Side-chain swaps in a minibinder against a Cohnella M67 family peptidase

Target, the Cohnella M67 family peptidase: MMKAFITEKIKSELEEACRRRLPYETCGVLFGRSSGSGTAVDGFSVVRNVSIDPRRSFSFDPADWVRAGYEAQKNQREIVGFFHSHPNGTVHPSEADVSGMPPGGTYWIVGCGTENECDIAVYGPHPDTGWERLHLSVSDGLNTHKDRLT

Starting binder, 70 residues: NDLEELQEIAKILWNKYQYYKSKGLISKFKADKEIKRLKKKAKKLMKKLGQWEIFKKYFFPLFELFIEIN

The site centred on a target helix running from Pro62 to Gln73, with a largely hydrophobic face, and on the loops beside it. The starting binder met it mainly through helices 1 and 4. All structures and binding effects described here were computed, not measured. Each design was built from the best one so far, called the working design. Swapped residues belong to the binder, and the partners they touch belong to the target.

1. Trp14→Tyr. In helix 1, Trp14 had rested on target Pro62. Against the target, the Tyr14 form was predicted to perform better than the starting binder, and it became the working design. Tyrosine kept Pro62, reached Val50 and hydrogen-bonded to Ser59. Its ring and hydroxyl probably suited this partly polar patch, outweighing lost contacts from binder Gly50 and Phe63.

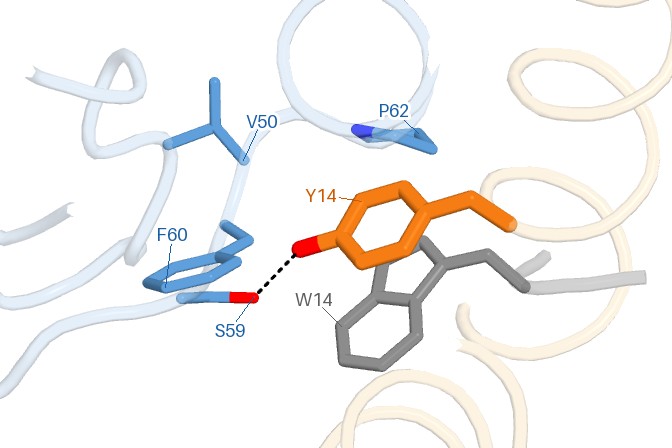
Trp14→Tyr beside target Val50, Ser59 and Pro62, with the old side chain gray, the new one orange and target residues blue. Dashes in these pictures mark polar contacts in a single prediction; only those that persist from model to model count as bonds in the text.

2. Gly50→Thr + Leu65→Ser. Both sat in loops, Gly50 grazing target Gln73 and Leu65 lacking a steady partner. With these swaps in place, the modelled binder underperformed the working design. Neither new residue added contacts. The pose shifted, and although binder Leu49 gained a backbone hydrogen bond, binder Gln51 and Ile54 came off target Tyr70 and Gln73. Threonine may have suited the turn less well than flexible glycine.

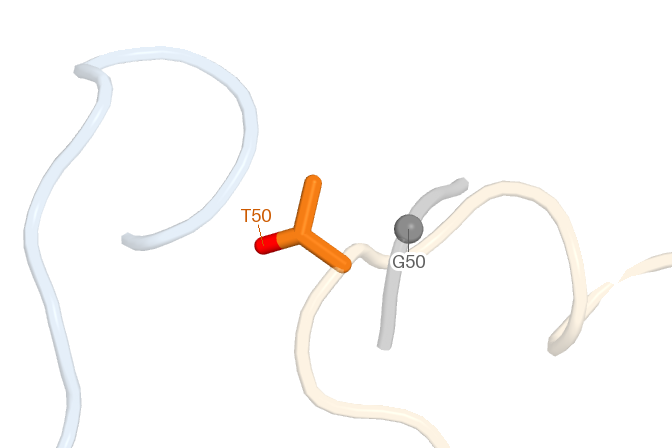
Gly50→Thr, with the old binder overlaid on the new pose and no target residue near enough to draw.

3. Leu6→Ala. Leu6, in helix 1, had lain against target Val66. With alanine, the computed complex seemed more loosely bound than the working design. Ala6 scarcely reached Val66, suggesting that this spot needed a longer hydrophobic side chain.

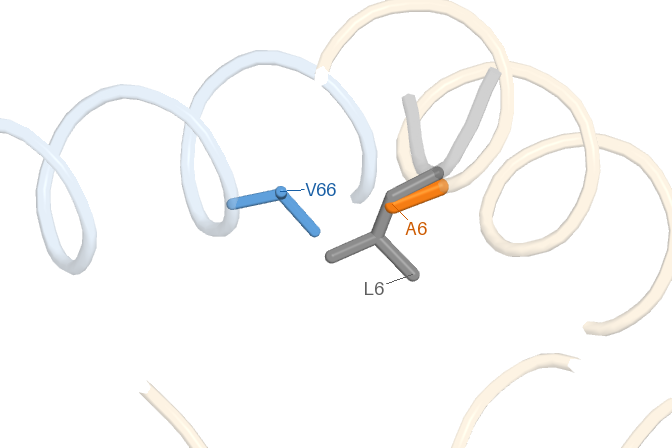
Leu6→Ala opposite target Val66.

4. Tyr14→Ser + Tyr58→His + Phe59→Ser. Tyr14 had engaged target Val50, Ser59 and Pro62; Tyr58, in helix 4, had covered Trp65, Ile79 and Phe82; and loop residue Phe59 had touched Trp65 and Val66. This form was predicted to perform worse than the working design. Ser14 kept only Pro62, His58 kept Ile79 and hydrogen-bonded to its backbone, and binder Ser59 kept only Trp65. Reduced hydrophobic coverage was a likely cause, though no swap was isolated.

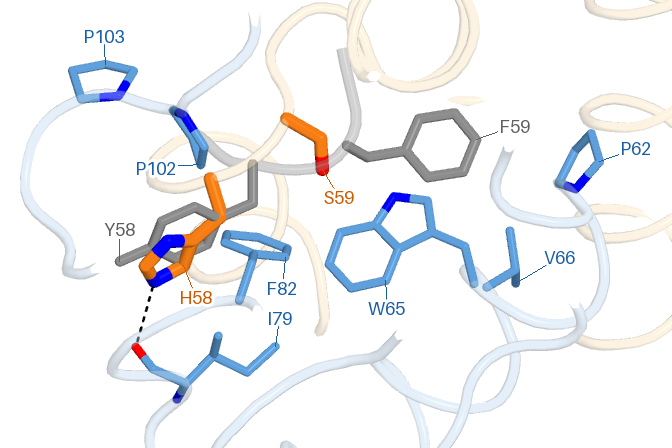
Tyr58→His + Phe59→Ser near target Trp65, Val66, Ile79 and Phe82.

5. Tyr58→His. The tyrosine had spanned target Trp65, Ile79 and Phe82. With this swap alone, the binder matched the working design in the prediction and was not kept. Histidine still lay on Ile79 and Phe82, so a smaller ring apparently sufficed. That pointed toward the serines as the trouble in design 4.

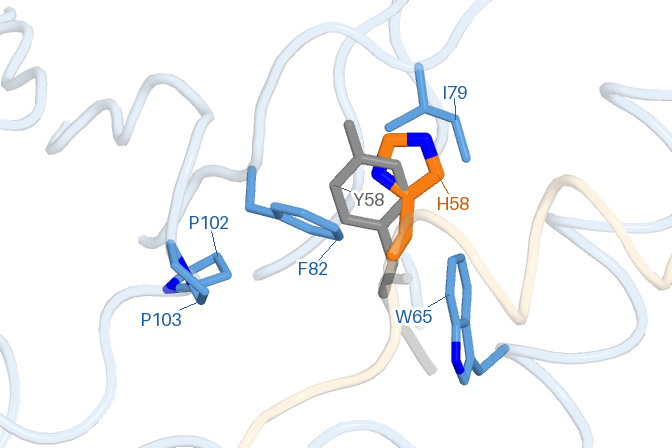
Tyr58→His beside target Trp65, Ile79 and Phe82.

6. Leu3→Phe + Ala10→Lys + Ile54→Met. Leu3 and Ala10, in helix 1, had touched target Tyr70 and Pro62 respectively, and Ile54, in helix 4, had touched Gln73. With these swaps, the modelled complex seemed far more loosely bound than the working design. The binder could not be placed reliably, so contacts offered no explanation. A long, charged lysine may have fitted poorly where alanine had sat.

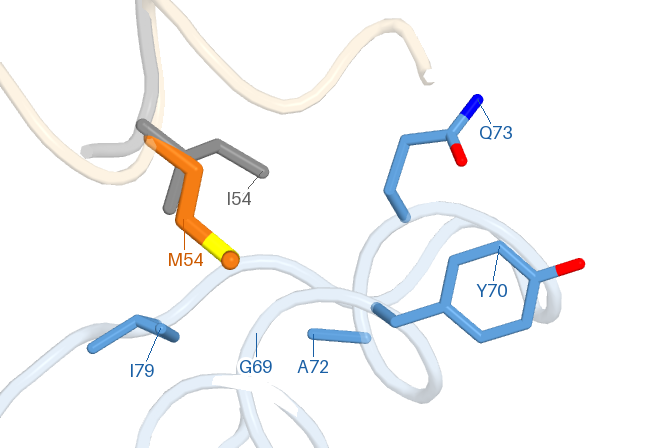
Ile54→Met, overlaid on the earlier pose, near target Gly69, Tyr70 and Gln73.

7. Gln51→Asn + Tyr58→Trp + Phe63→Met. Gln51, in helix 4, had touched target Tyr70 and hydrogen-bonded to the Gly69 backbone. Tyr58 had covered Trp65, Ile79 and Phe82, while loop residue Phe63 had no regular partner. This form was predicted to perform on a par with the working design and was set aside. Trp58 retained the tyrosine's partners, whereas Asn51 only brushed Gln73 and Met63 only brushed Pro62. Binder position 58 again seemed tolerant of a different ring.

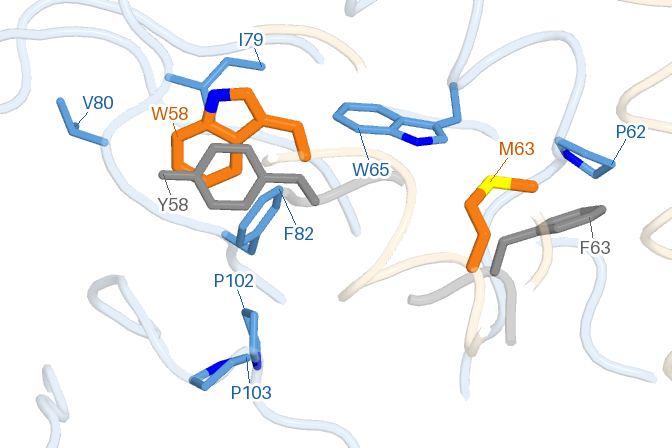
Tyr58→Trp + Phe63→Met near target Pro62, Trp65, Ile79 and Phe82.

8. Gln51→Ile + Phe66→Gln. Gln51 had engaged target Gly69 and Tyr70, and loop residue Phe66 had made no lasting contact. With both swaps in place, the binder was predicted to outperform the working design, and both were carried forward. In a shifted pose, Ile51 lay against Tyr70 and Gln73, and Gln66 grazed target Phe58. Binder Tyr14 and Tyr58 gained packing against target Ser59 and Pro102 respectively. Nonpolar contact at position 51 may have been worth more than the hydrogen bond, but either swap could have contributed.

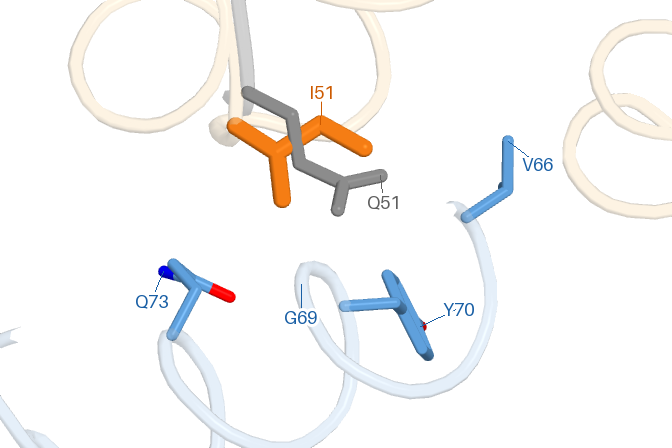
Gln51→Ile facing target Gly69, Tyr70 and Gln73.

9. Lys11→Arg + Asn70→Tyr. Lys11, in helix 1, had lain across target Pro62 and Ala63, and terminal Asn70 had touched Ser57. The computed complex seemed just as tightly bound as the working design, which stayed unchanged. Arg11 kept only Ala63, the new tyrosine found no steady partner, and binder Tyr14 lost its packing against target Ser59. These contacts apparently mattered little.

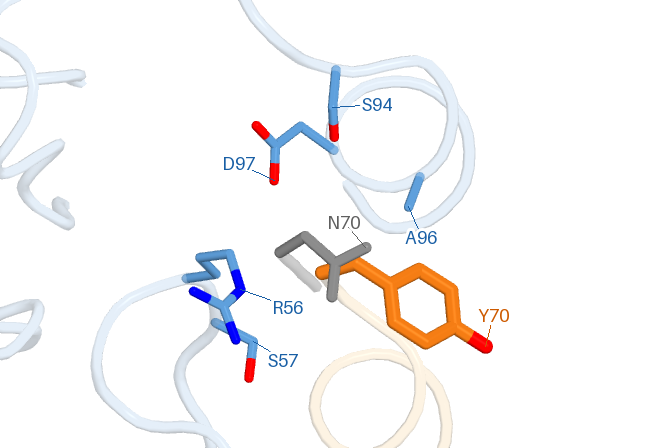
Asn70→Tyr near target Arg56 and Ser57.

10. Tyr58→His + Phe59→Ala + Leu65→Phe. Tyr58 had covered target Trp65, Ile79, Phe82 and Pro102, Phe59 had touched Trp65 and Val66, and Leu65 had skimmed Gly100. This form was predicted to perform better than the working design and replaced it. His58 kept all but Pro102, the Ala59 backbone hydrogen-bonded to Trp65, and binder Phe65 had no steady partner. As the pose moved, binder Ile54 and Lys57 reached target Gly69 and Gly104, while binder Leu62 left Trp65 and Phe82. Since His58 alone had earlier been neutral, the small alanine may have let the backbone settle against Trp65, although it was never tested separately.

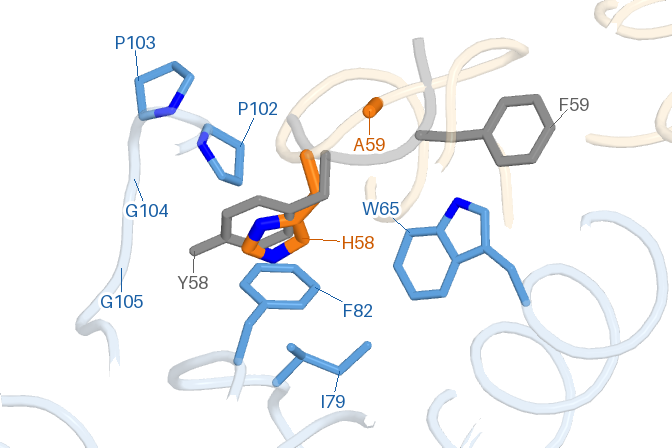
Tyr58→His + Phe59→Ala near target Trp65, Ile79, Phe82 and Gly104.

11. Gln7→His + Gln66→Phe. Gln7, in helix 1, had touched target Ala63 and Val66 and hydrogen-bonded to the Ala63 backbone; Gln66 had no stable contact. With these swaps in place, the modelled binder underperformed the working design by a wide margin. His7 kept the packing but lost the hydrogen bond. The pose changed, bringing binder Phe60 and Phe65 into new contacts and taking Lys57 off target Gly104. The missing bond was a plausible cause, though Phe66, which grazed Trp65, could have shared the blame.

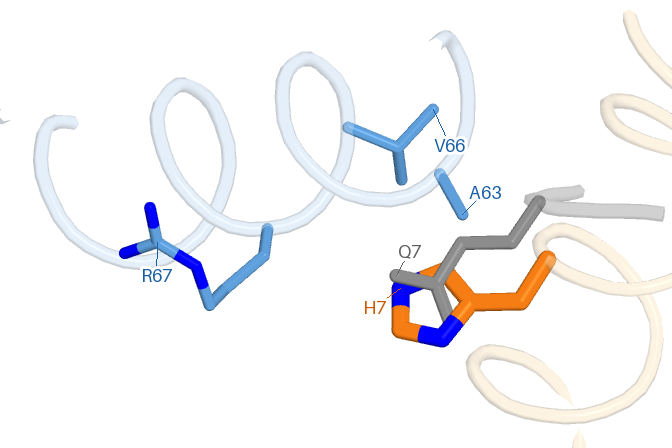
Gln7→His beside target Ala63, Val66 and Arg67.

12. Leu62→Tyr. Loop residue Leu62 had no steady partner by this stage. With tyrosine, the predicted complex seemed as tightly bound as the working design, and the swap was dropped. Tyr62 reached target Phe58, but the pose moved and binder Lys57 left Gly104. The gain and loss may have cancelled.

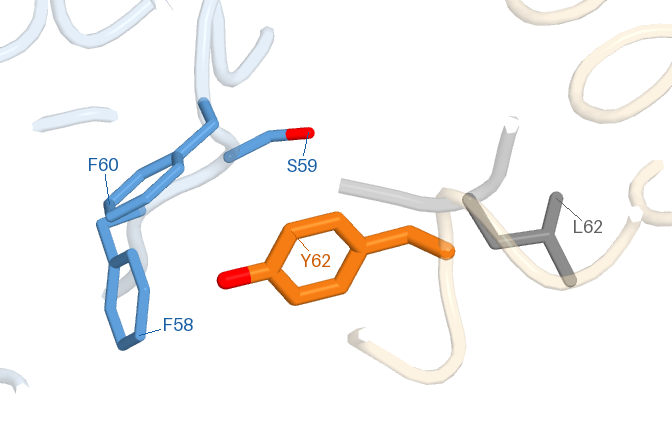
Leu62→Tyr near target Phe58, Ser59 and Phe60.

13. Tyr14→Asn + Ile51→Leu + Phe63→Ile. Tyr14 had engaged target Val50, Ser59 and Pro62, Ile51 had touched Tyr70 and Gln73, and Phe63 had rested on Pro62. This form was predicted to perform worse than the working design. In an altered pose, Asn14 kept only Pro62, Leu51 traded Gln73 for Gly69, and Ile63 met target Phe60, Pro62 and Trp65. Binder Ile54 and Lys57 also lost contacts. As in design 4, a short polar residue at position 14 probably could not replace tyrosine's reach.

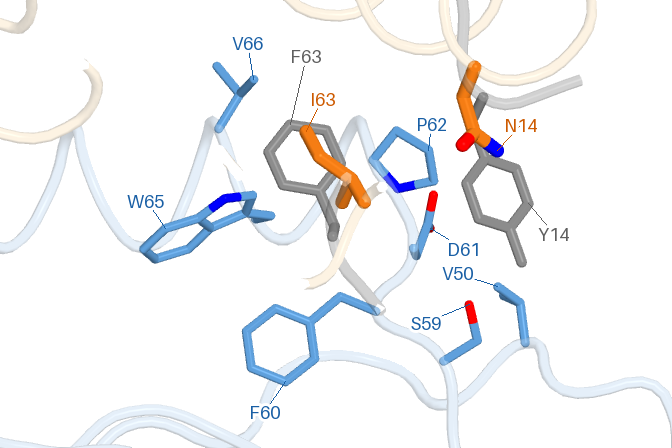
Tyr14→Asn + Phe63→Ile near target Val50, Ser59, Pro62 and Trp65.

14. Gln7→Leu + Lys11→Arg + Phe63→Tyr. Gln7 had hydrogen-bonded to target Ala63 and touched Val66, Lys11 had spanned Pro62 and Ala63, and Phe63 had touched Pro62. With these in place, the binder underperformed the working design in the prediction. Leu7 packed without the hydrogen bond, Arg11 came near target Arg67, and binder Tyr63 and Lys57 disengaged as the pose shifted. The lost bond, lost packing and repulsion between positive charges could each have contributed.

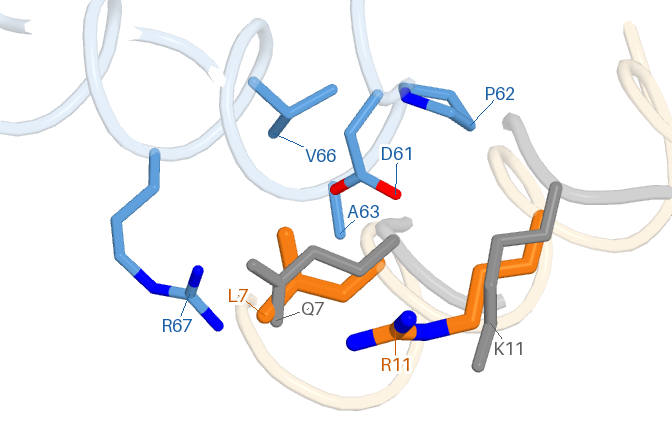
Gln7→Leu + Lys11→Arg beside target Pro62, Ala63, Val66 and Arg67.

15. Leu3→Trp + Lys11→Met + Gln66→Phe. Leu3 had leaned on target Tyr70 and Lys11 on Pro62 and Ala63, while Gln66 had no regular partner. The computed complex seemed far more loosely bound than the working design. No dependable pose emerged to explain why. This design shared an aromatic residue at position 3 with design 6, and Phe66 with design 11, making both suspect.

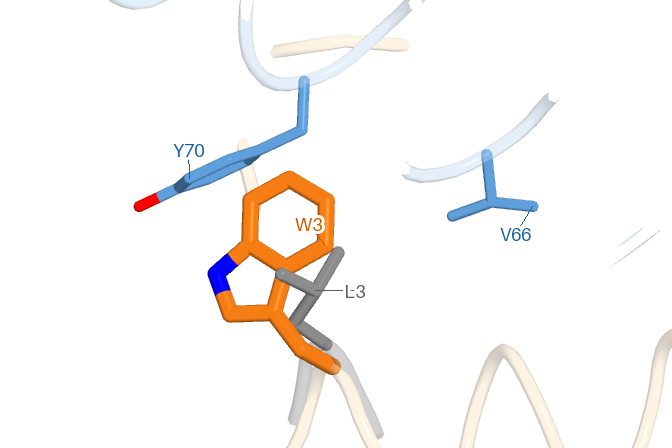
Leu3→Trp, overlaid on the earlier pose, near target Val66 and Tyr70.

16. Ala10→Ile + Phe55→Tyr + Phe63→Tyr. Ala10 and Phe63 had touched target Pro62, and Phe55, in helix 4, had covered Trp65, Val66 and Gly69. This form was predicted to perform worse than the working design. Ile10 kept Pro62, Tyr55 kept only Trp65, and Tyr63 lost steady contact. In the shifted pose, binder Phe60 and Phe65 gained contacts while Gln7, Tyr14 and Lys57 lost some. Added bulk and hydroxyl groups may have disturbed a close hydrophobic fit.

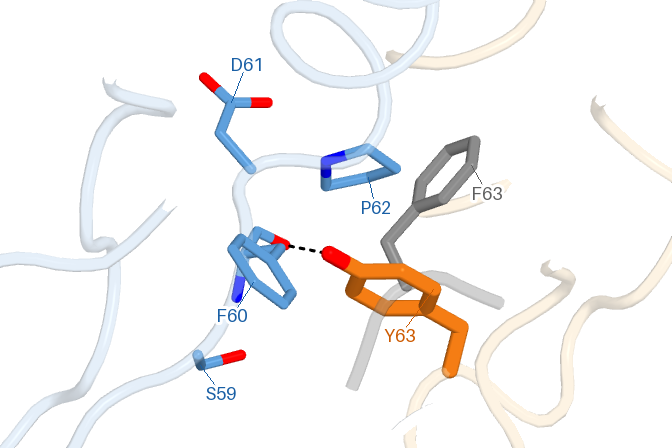
Phe63→Tyr, with the old binder overlaid on the new pose, near target Phe60, Asp61 and Pro62.

Design 10 was the best overall, and was predicted to bind far better than the start. It carried Trp14→Tyr + Gln51→Ile + Tyr58→His + Phe59→Ala + Leu65→Phe + Phe66→Gln, and its interface was modelled with confidence.

Final binder: NDLEELQEIAKILYNKYQYYKSKGLISKFKADKEIKRLKKKAKKLMKKLGIWEIFKKHAFPLFEFQIEIN

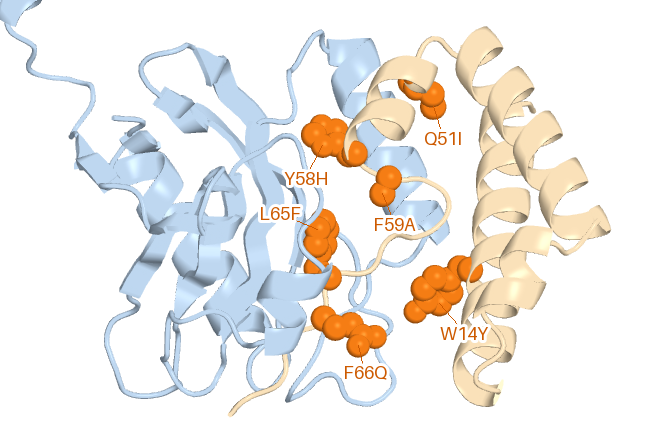
The whole final complex, with the target pale blue, the binder pale orange and side chains that differ from the start as orange spheres.

The predictions favored hydrophobic coverage of the target helix, supported by well-placed hydrogen bonds. On binder helix 1, that meant leucines at 3 and 6 against target Tyr70 and Val66, Gln7 bonded to the Ala63 backbone, small Ala10 and the chain of Lys11 against Pro62, and Tyr14 reaching Val50 and Ser59. On helix 4, they favored Ile51, Ile54 and Phe55 along the target face from Trp65 to Gln73, with a ring at 58, where several kinds served, over Ile79 and Phe82. In the following loop, the favored arrangement had the Ala59 backbone bonded to target Trp65 and Phe63 on Pro62.

The clearest change to avoid was shortening Leu6. On the less certain evidence of combined swaps, the predictions also disfavored aromatics at binder position 3, replacing Gln7, larger residues at 10, short polar residues at 14, tyrosine at 55 or 63, and phenylalanine at 66.